Scientist: A lone tryptophan stands out among the helices and loops of this site on a YdhG-like domain-containing protein from Chitinophagaceae. The binder is an antibody Fv.

The target sequence is: MEYKVSSYIESLPEVESALAAELRSLICTAMPQVQEKFSFKIPFYHYHGMFCYINYLRKTGGIEVCFCRGKDLLLAYPQLQQNGRNMVAGISLFEMKDIQRKSVSEVLHAAAAWQVEAWQQKRSFLRNKHS

The starting design is: VH: DVQLQESGPSLVKPSQTLSLTCSVTGDSISYYYWSWIRKFPGNRLEYMGYVNSNGGTYYNPSLKSRISITRDTSKNQYYLDLNSVTTEDTATYYCANIYNGYWGQGTLVTVSA VL: DIVLTQSPATLSVTPGNSVSLSCRASQSVINILHWYQQKSHESPRLLIKYANILESGIPSRFSGSGSGTDFTLSINSVETEDFGMYFCQQSFSLPATFGGGTKLEIK

Structure prediction before any mutation:
């Protein structure tokens, strides 16, 4: 685990720190091979490319888990919100019970599965283009 | 613990609208996304659609414009309306949240003249 | 729509024996495949999520395996309470779809 991520999480207000720590645990458990980085001054996760990140919502409070391919999941997983972003969609969490209410684990597994499928499609496309 | 209970008529005549209610207890429906699923005679299950936390909907294309899913957060209920029913709509109807694994007990609706 | 084909349609077994139930998807669902049990006049009961993750409260004699298009639910040493219908379900793509079911009955 990246120590800059641990320091970032510990620096958050109490509720947000607990939310971010739980999200970190869920991400790493769902994808044991995920690469945890500290990028753009936030926890950033790579799994077959840029996958998701954890963001503190300074204006409203709370934590958002954001999926880099979230646009592709909006219909099947309506808890995701773009909020004006093009490709990114996220889930805003304000208390620990929201993790269960918004089925964060289900979205996380679906996003990870889609990430693999999208990566495989890119590989298949590139292979066909060169053949 | 979140619990779901379907209610509504058990018999509907062809060409009428089938209307069902799902009553939810244990938490506010405004925090969740809610589905209707039906099971036909012969055990075939069909996902009908959902209503999300802001009132947006998804409907299975197989039901075209016959389906409407709505909610009333003040009553903690959400609803199914299925228009222009035929005998082929005879099924056990479930309210559900498949993301969390929540299911009602189911209610059998028979469409018969 | 992603079609899930379950086999066999009916499986007769003596309690104490082990069984495996098959679910095949018409296209890859990766691991977004779930297993339900449904007994007569009851709601579906979630057994297994994401192909192989046992739901809390489900006996360890249940297990799941597979990925992509081919999935298996296994019951080690079937008990009398296990008889009923078993469905696979995918939530990878909308609409969510269900298999036709396997009826597990006493031999």
């Amino acid at each position: 685990m990246e120590y800059k991520v641990s320091s970032y999480i510990e620096s958050l207000p109490e509720v947000e720190s607990a939310l971010a720590a739980e999200l970190r645990s869920l991400i790493c458990t769902a994808m044991p091979q995920v690469q945890e980085k500290f990028s753009f001054k936030i926890p950033f996760y790579h799994y077959h490319g840029m996958f998701c990140y954890i963001n503190y919502l300074r204006k409203t409070g709370g934590i958002e888990v954001c999926f880099c391919r979230g646009k592709d999941l909006l219909l099947a997983y309506p808890q995701l919100q773009q909020n004006g972003r093009n490709m990114v969609a996220g889930i805003s969490l304000f208390e620990m019970k929201d993790i269960q209410r918004k089925s964060v684990s289900e979205v996380l597994h679906a996003a990870a599965a889609w990430q693999v499928e999208a990566w495989q499609q890119k590989r298949s496309f590139l292979r066909n283009k060169h053949s | 613990d979140v619990q779901l209970q379907e209610s509504g008529p058990s018999l509907v005549k062809p060409s009428q609208t089938l209307s069902l209610t799902c009553s939810v207890t244990g938490d506010s429906i405004s925090y969740y996304y809610w589905s209707w699923i039906r099971k036909f005679p012969g055990n075939r299950l069909e996902y009908m659609g959902y209503v999300n936390s802001n009132g947006g909907t998804y409907y299975n294309p197989s039901l075209k414009s016959r389906i409407s899913i709505t909610r009333d957060t003040s009553k903690n209920q959400y609803y199914l309306d299925l228009n222009s029913v035929t005998t082929e709509d005879t099924a056990t109807y479930y309210c559900a949240n498949i993301y969390n694994g929540y299911w009602g007990q189911g209610t059998l609706v028979t469409v018969s003249a | 729509d992603i079609v899930l084909t379950q086999s066999p349609a009916t499986l007769s077994v003596t309690p104490g024996n082990s069984v495996s139930l098959s679910c095949r998807a018409s296209q890859s669902v990766i691991n977004i495949l779930h297993w339900y049990q449904q007994k007569s006049h009851e709601s579906p009961r979630l057994l297994i999520k994401y192909a192989n993750i046992l739901e809390s409260g489900i006996p360890s004699r249940f297990s799941g395996s597979g990925s992509g298009t081919d999935f298996t639910l296994s019951i080690n040493s079937v008990e009398t309470e296990d008889f009923g219908m078993y469905f696979c379900q995918q939530s990878f793509s909308l609409p969510a779809t269900f298999g036709g079911g396997t009826k597990l009955e006493i031999k």

Colleague: The structures and outcomes are all computed predictions, with nothing measured in a lab. Numbering runs sequentially along each chain, with no antibody scheme. Each variant is built on and compared with the working design, meaning the best so far.

Scientist: Take three heavy-chain changes together: Y to D at position 32, Y to I at 50 and Y to G at 58. How does that variant compare with the start?

Colleague: It is predicted to bind far worse. Originally, heavy-chain Y32 in CDR-H1 rests against target R101. In CDR-H2, Y50 hydrogen-bonds to the target's L75 backbone and covers L75 and P78, while heavy-chain Y58 also leans on L75. With all three rings gone, the binder has no reliable placement, and no single change can be blamed.

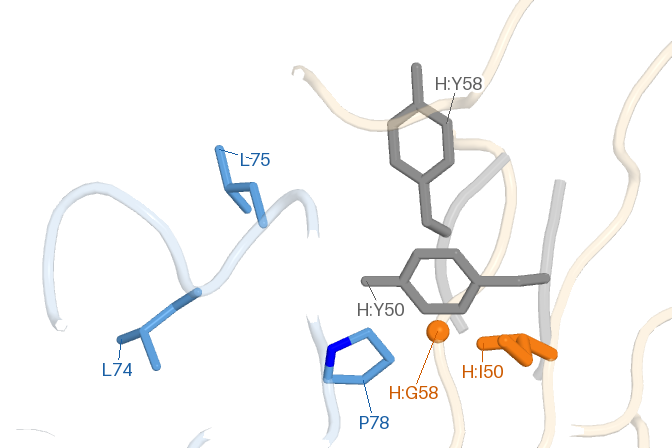
Heavy-chain Y to I at position 50 and Y to G at 58, with old side chains gray, new ones orange and target L74, L75 and P78 blue. Dashes in these pictures mark polar contacts in a single prediction; a bond that most other predictions lack is treated as absent in the text.

Scientist: What is the expected outcome of light-chain S to V at position 91?

Colleague: Binding is expected to stay about the same, so we keep serine. This CDR-L3 residue hydrogen-bonds to target E106 and, through its own backbone, to target Y77. Valine only grazes Y77, which suggests those bonds add little overall.

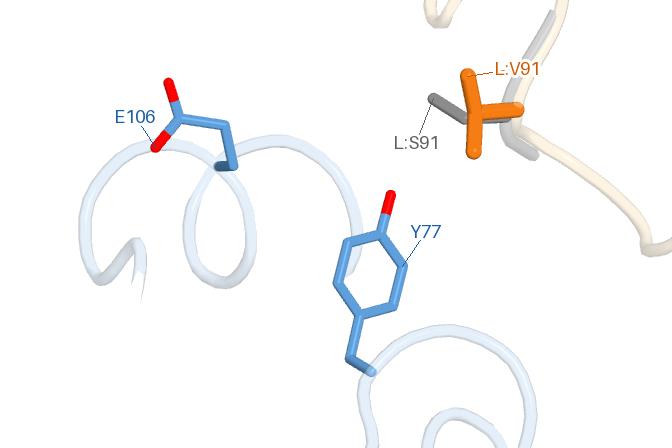
Light-chain S to V at position 91, beside target Y77 and E106.

Scientist: How does heavy-chain Y to N at position 32, alone, affect affinity?

Colleague: Predicted affinity falls sharply. Tyrosine lies against target R101, whereas the asparagine variant finds no convincing binding arrangement. An aromatic ring offers arginine a broad face that a small amide probably cannot replace.

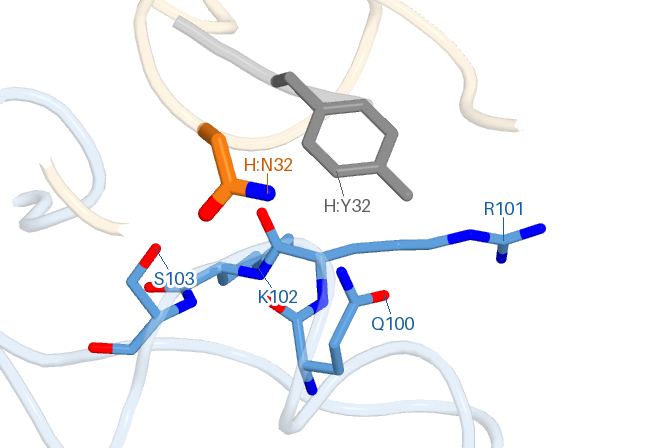
Heavy-chain Y to N at position 32, overlaid on the earlier pose near target Q100, R101, K102 and S103.

Scientist: Following heavy-chain D to E at position 27, how does the binder compare?

Colleague: Its modelled binding is far worse. This CDR-H1 aspartate forms salt bridges with target K97 and R101. Glutamate keeps the charge but adds a methylene, so reach may matter, though the variant's placement is too uncertain to confirm that.

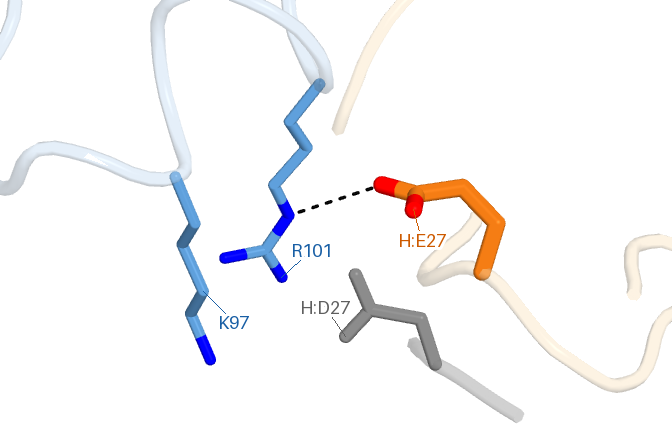
Heavy-chain D to E at position 27, with target K97 and R101.

Scientist: What should we expect from heavy-chain Y to W at position 32?

Colleague: Greatly diminished binding is predicted, with no dependable picture of the complex. Tryptophan can also stack on arginine, so being aromatic is apparently not enough. The space beside target R101 may suit tyrosine's particular size and hydroxyl.

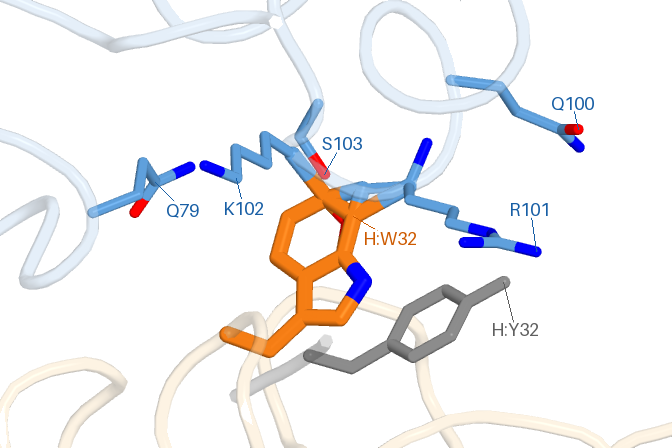
Heavy-chain Y to W at position 32, among target Q79, Q100, R101, K102 and S103.

Scientist: And what does heavy-chain Y to G at position 32 do to affinity?

Colleague: It lowers computed affinity steeply, and the binder's position becomes uncertain. Glycine leaves no side chain to meet target R101 and may loosen the loop. Smaller and larger replacements both fare badly, pointing to a specific fit for tyrosine.

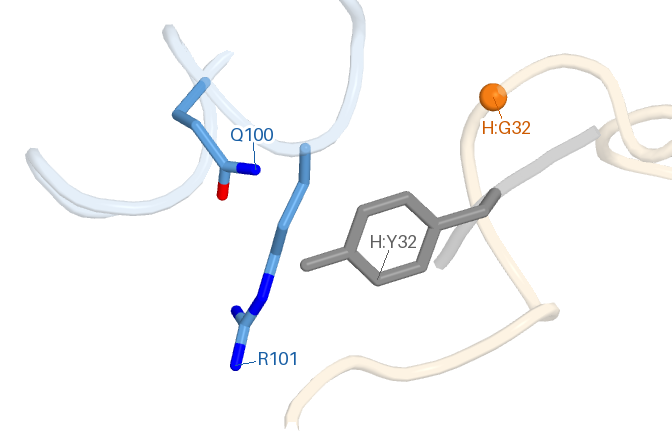
Heavy-chain Y to G at position 32, overlaid on the earlier pose beside target Q100 and R101.

Scientist: How does the binder fare with heavy-chain Y to S at position 102?

Colleague: It is predicted to bind far worse, so the start remains our working design. This CDR-H3 tyrosine hydrogen-bonds to target Q100. Serine also has a hydroxyl but probably cannot reach as far, although there is no trustworthy pose to check.

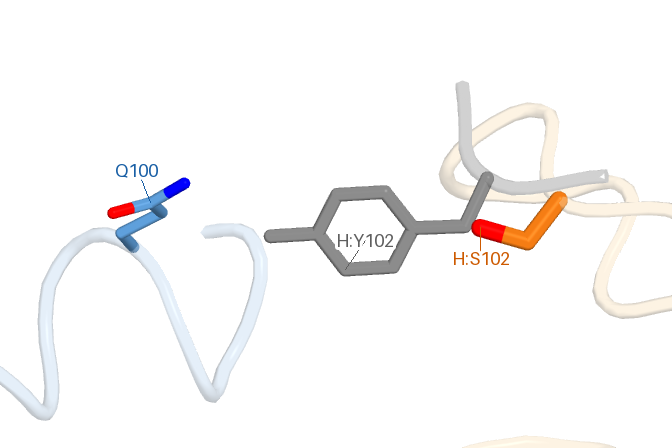
Heavy-chain Y to S at position 102, with target Q100.

Scientist: What is the likely outcome of light-chain L to A at position 94?

Colleague: Predicted binding improves, and this becomes the working design. Alanine in CDR-L3 meets target L75 and A76, as leucine does. Elsewhere, heavy-chain N52 gains a hydrogen bond to the target's P78 backbone, while heavy-chain N100 loses one to target S103. Less bulk may let the binder settle more comfortably.

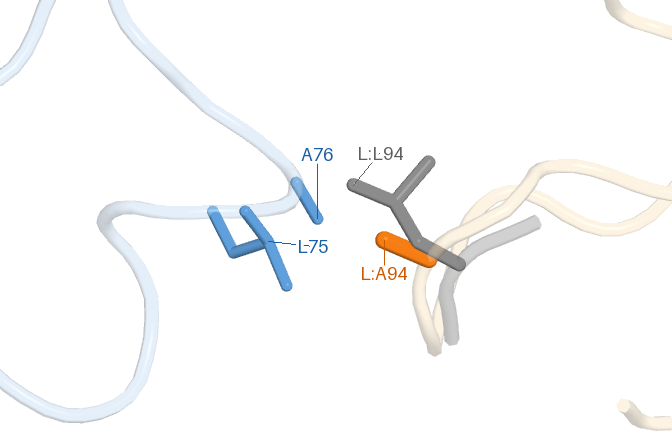
Light-chain L to A at position 94, against target L75 and A76.

Scientist: How does affinity respond to heavy-chain Y to F at position 33 and Y to R at 99, plus light-chain I to F at 32?

Colleague: Modelled affinity drops a long way, so none is kept. Beforehand, heavy-chain Y33 covers target P78 and Q79. Heavy-chain Y99 in CDR-H3 hydrogen-bonds to the target's A76 backbone and touches Y77 and E106. Light-chain I32 in CDR-L1 fits against target H109, A110 and A113. A ring might crowd that helix, or arginine might disturb the packing, but the variant cannot be placed reliably and the causes cannot be separated.

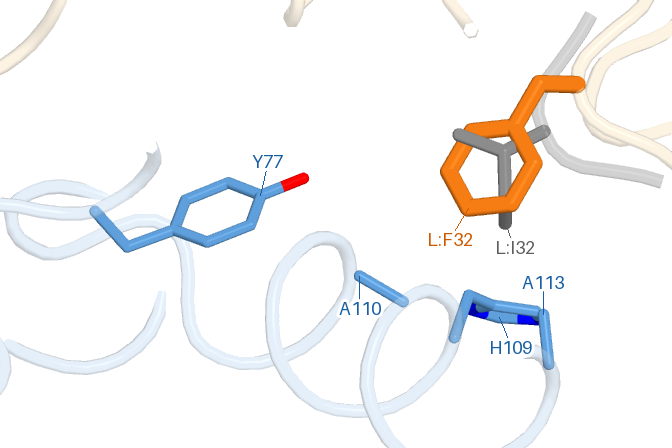
Light-chain I to F at position 32, near target Y77, H109, A110 and A113.

Scientist: With heavy-chain Y to R at position 31, how does binding compare?

Colleague: It is predicted to be worse, so tyrosine stays. Both side chains reach from CDR-H1 to lie on target R101. Arginine adds a salt bridge to target E95, and heavy-chain D27 and N100 pick up bonds to target K97 and S103, respectively. However, it also puts a positive charge beside R101, and that repulsion plausibly outweighs the gains.

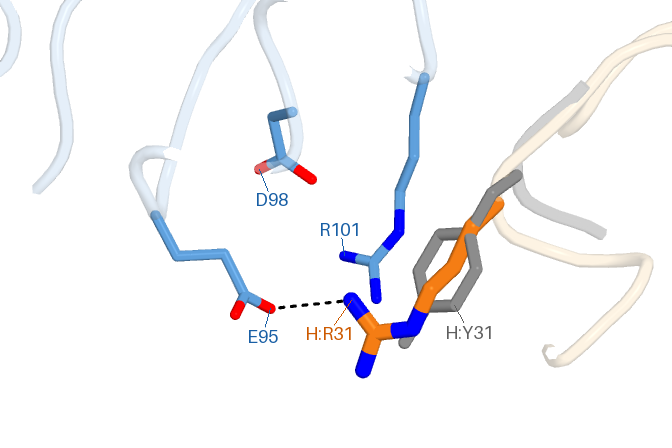
Heavy-chain Y to R at position 31, with target E95, D98 and R101.

Scientist: What outcome is expected for heavy-chain Y to G at position 102?

Colleague: Much weaker binding is expected, and no clear arrangement emerges. Glycine has no side chain to bond with target Q100. Together with the serine result, this suggests the position needs tyrosine's reach or bulk.

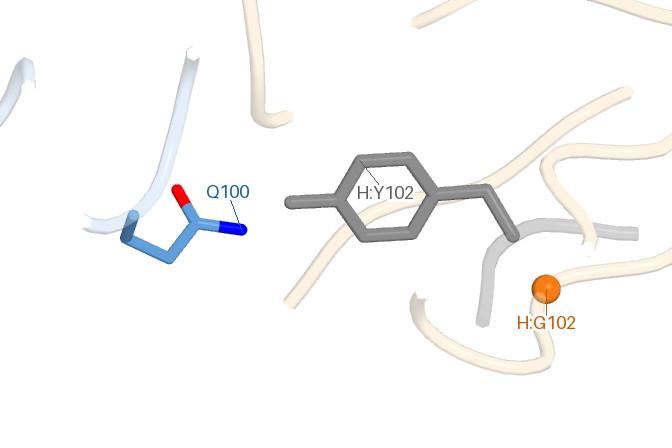
Heavy-chain Y to G at position 102, overlaid on the earlier pose near target Q100.

Scientist: How does heavy-chain Y to H at position 58 alter affinity?

Colleague: Computed affinity is essentially unchanged, and the working design keeps tyrosine. Either ring rests on target L75, so this contact seems to tolerate a smaller, more polar aromatic.

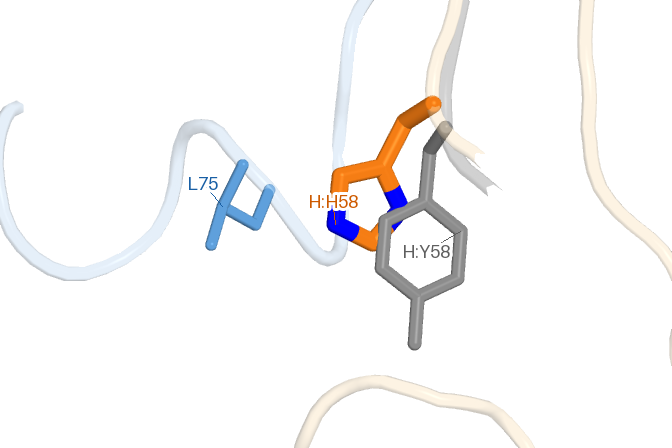
Heavy-chain Y to H at position 58, beside target L75.

Scientist: Following light-chain I to V at position 30, how does the binder compare?

Colleague: It is predicted to bind better, and valine is carried forward. This CDR-L1 residue still contacts target A113 and E117, while the backbone of light-chain F92 gains a hydrogen bond to target W114, the site's tryptophan. Trimming one carbon may ease the light chain's approach to the helix.

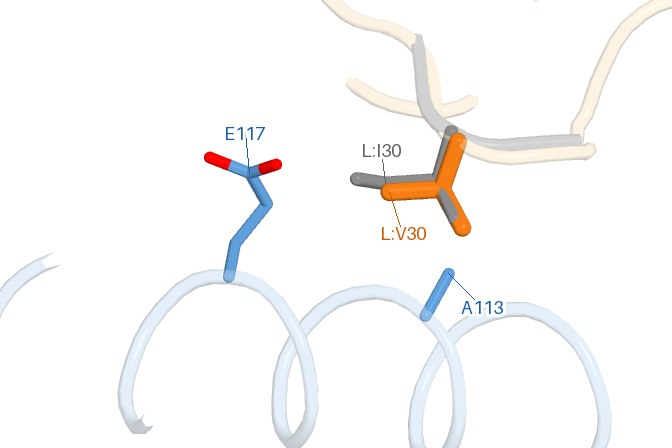
Light-chain I to V at position 30, against target A113 and E117.

Scientist: What do you expect from heavy-chain Y to S at position 31 and N to K at 100, with light-chain V to I at 30?

Colleague: Predicted binding is greatly diminished, so the working design stands. The changes remove a ring from target R101, replace an asparagine now hydrogen-bonded to the target's Q100 backbone and S103, and restore the bulkier residue by target A113. Lysine may be unwelcome near target R101 and K102, but with three changes and no credible pose, that is conjecture.

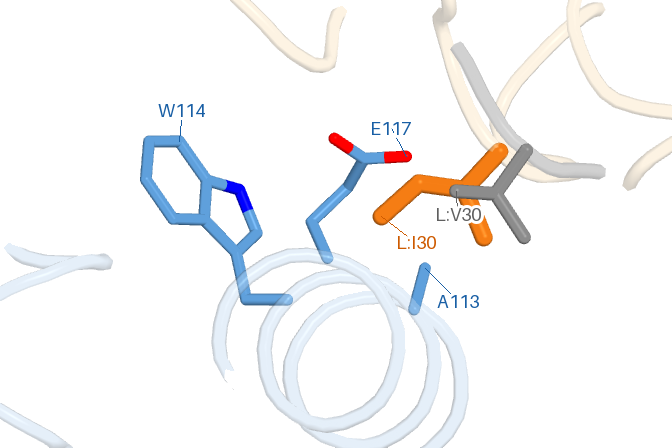
Light-chain V to I at position 30, overlaid on the earlier pose near target A113, W114 and E117.

Scientist: What happens to affinity with heavy-chain Y to V at position 33, plus light-chain N to S at 52 and I to E at 53?

Colleague: Modelled affinity rises, and all three enter the working design. Heavy-chain V33 in CDR-H1 keeps the contacts with target P78 and Q79. In CDR-L2, position 52 has no lasting contact before or after, while 53 goes from none to brushing target H109.

Elsewhere, heavy-chain Y32 and S53 gain hydrogen bonds to target Q100 and K102, respectively, and heavy-chain Y99 trades contact with target E106 for S103. The smaller valine might make room for that, but no variant isolates its contribution.

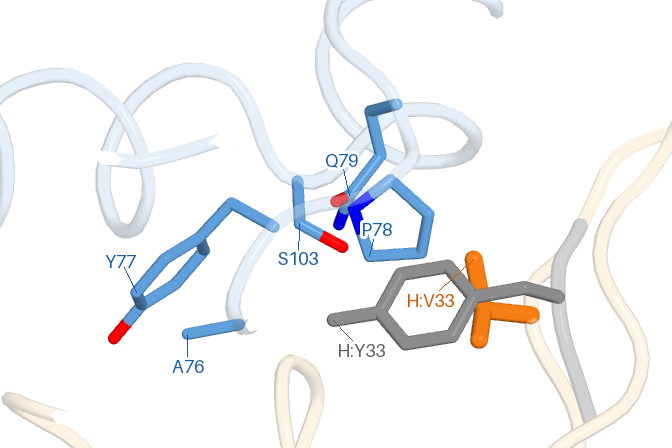
Heavy-chain Y to V at position 33, among target A76, Y77, P78, Q79 and S103.

Scientist: How does binding compare after heavy-chain V to T at position 33 and Y to N at 58, with light-chain Y to F at 50?

Colleague: It is predicted to be worse, so these are dropped. Threonine keeps target P78 but loses Q79, and asparagine only skims target L75. Phenylalanine in CDR-L2 preserves tyrosine's contacts with target E106 and H109. Heavy-chain N52 loses its bond to the P78 backbone, and heavy-chain Y99 and N100 lose their hold on target S103. Thinner nonpolar packing could explain this, though the changes' individual shares are unknown.

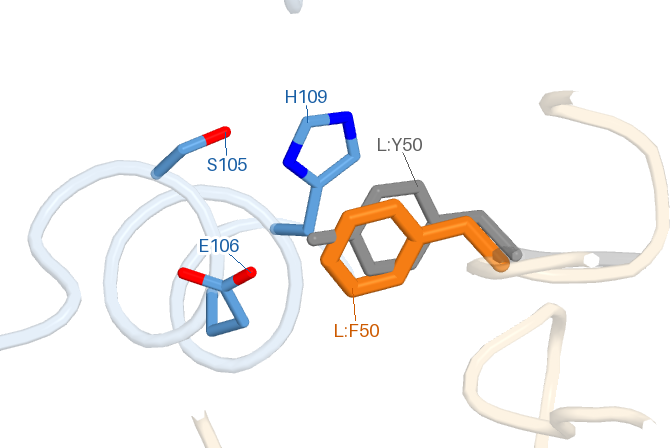
Light-chain Y to F at position 50, with target S105, E106 and H109.

Scientist: Which design is best overall?

Colleague: It combines heavy-chain Y to V at position 33 with light-chain I to V at 30, N to S at 52, I to E at 53 and L to A at 94. It is predicted to bind far better than the start, with a confidently modelled interface.

Its sequence is: VH: DVQLQESGPSLVKPSQTLSLTCSVTGDSISYYVWSWIRKFPGNRLEYMGYVNSNGGTYYNPSLKSRISITRDTSKNQYYLDLNSVTTEDTATYYCANIYNGYWGQGTLVTVSA VL: DIVLTQSPATLSVTPGNSVSLSCRASQSVVNILHWYQQKSHESPRLLIKYASELESGIPSRFSGSGSGTDFTLSINSVETEDFGMYFCQQSFSAPATFGGGTKLEIK

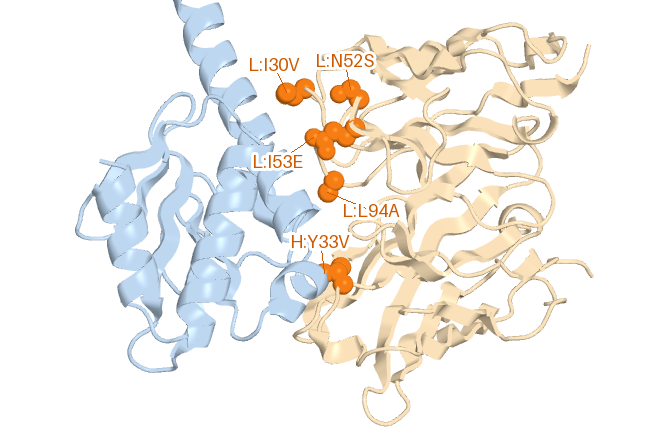
The whole final complex, with the target pale blue, the binder pale orange and side chains that differ from the start as orange spheres.

Scientist: So what does this target want from a binder?

Colleague: Around target Q100 and R101, the predictions favor a short acid at heavy-chain 27 and tyrosines at heavy-chain 31, 32 and 102. Heavy-chain Y50, N52, Y99 and N100 hydrogen-bond to the target's backbone, though none is tested alone. Beside target L75, either tyrosine or histidine serves at heavy-chain 58.

They also favor compact nonpolar side chains: light-chain A94 against target L75 and A76, light-chain V30 against target A113 and, less certainly, heavy-chain V33 against target P78. They argue against putting positive charge beside target R101, lengthening heavy-chain D27, or replacing heavy-chain Y32 or Y102.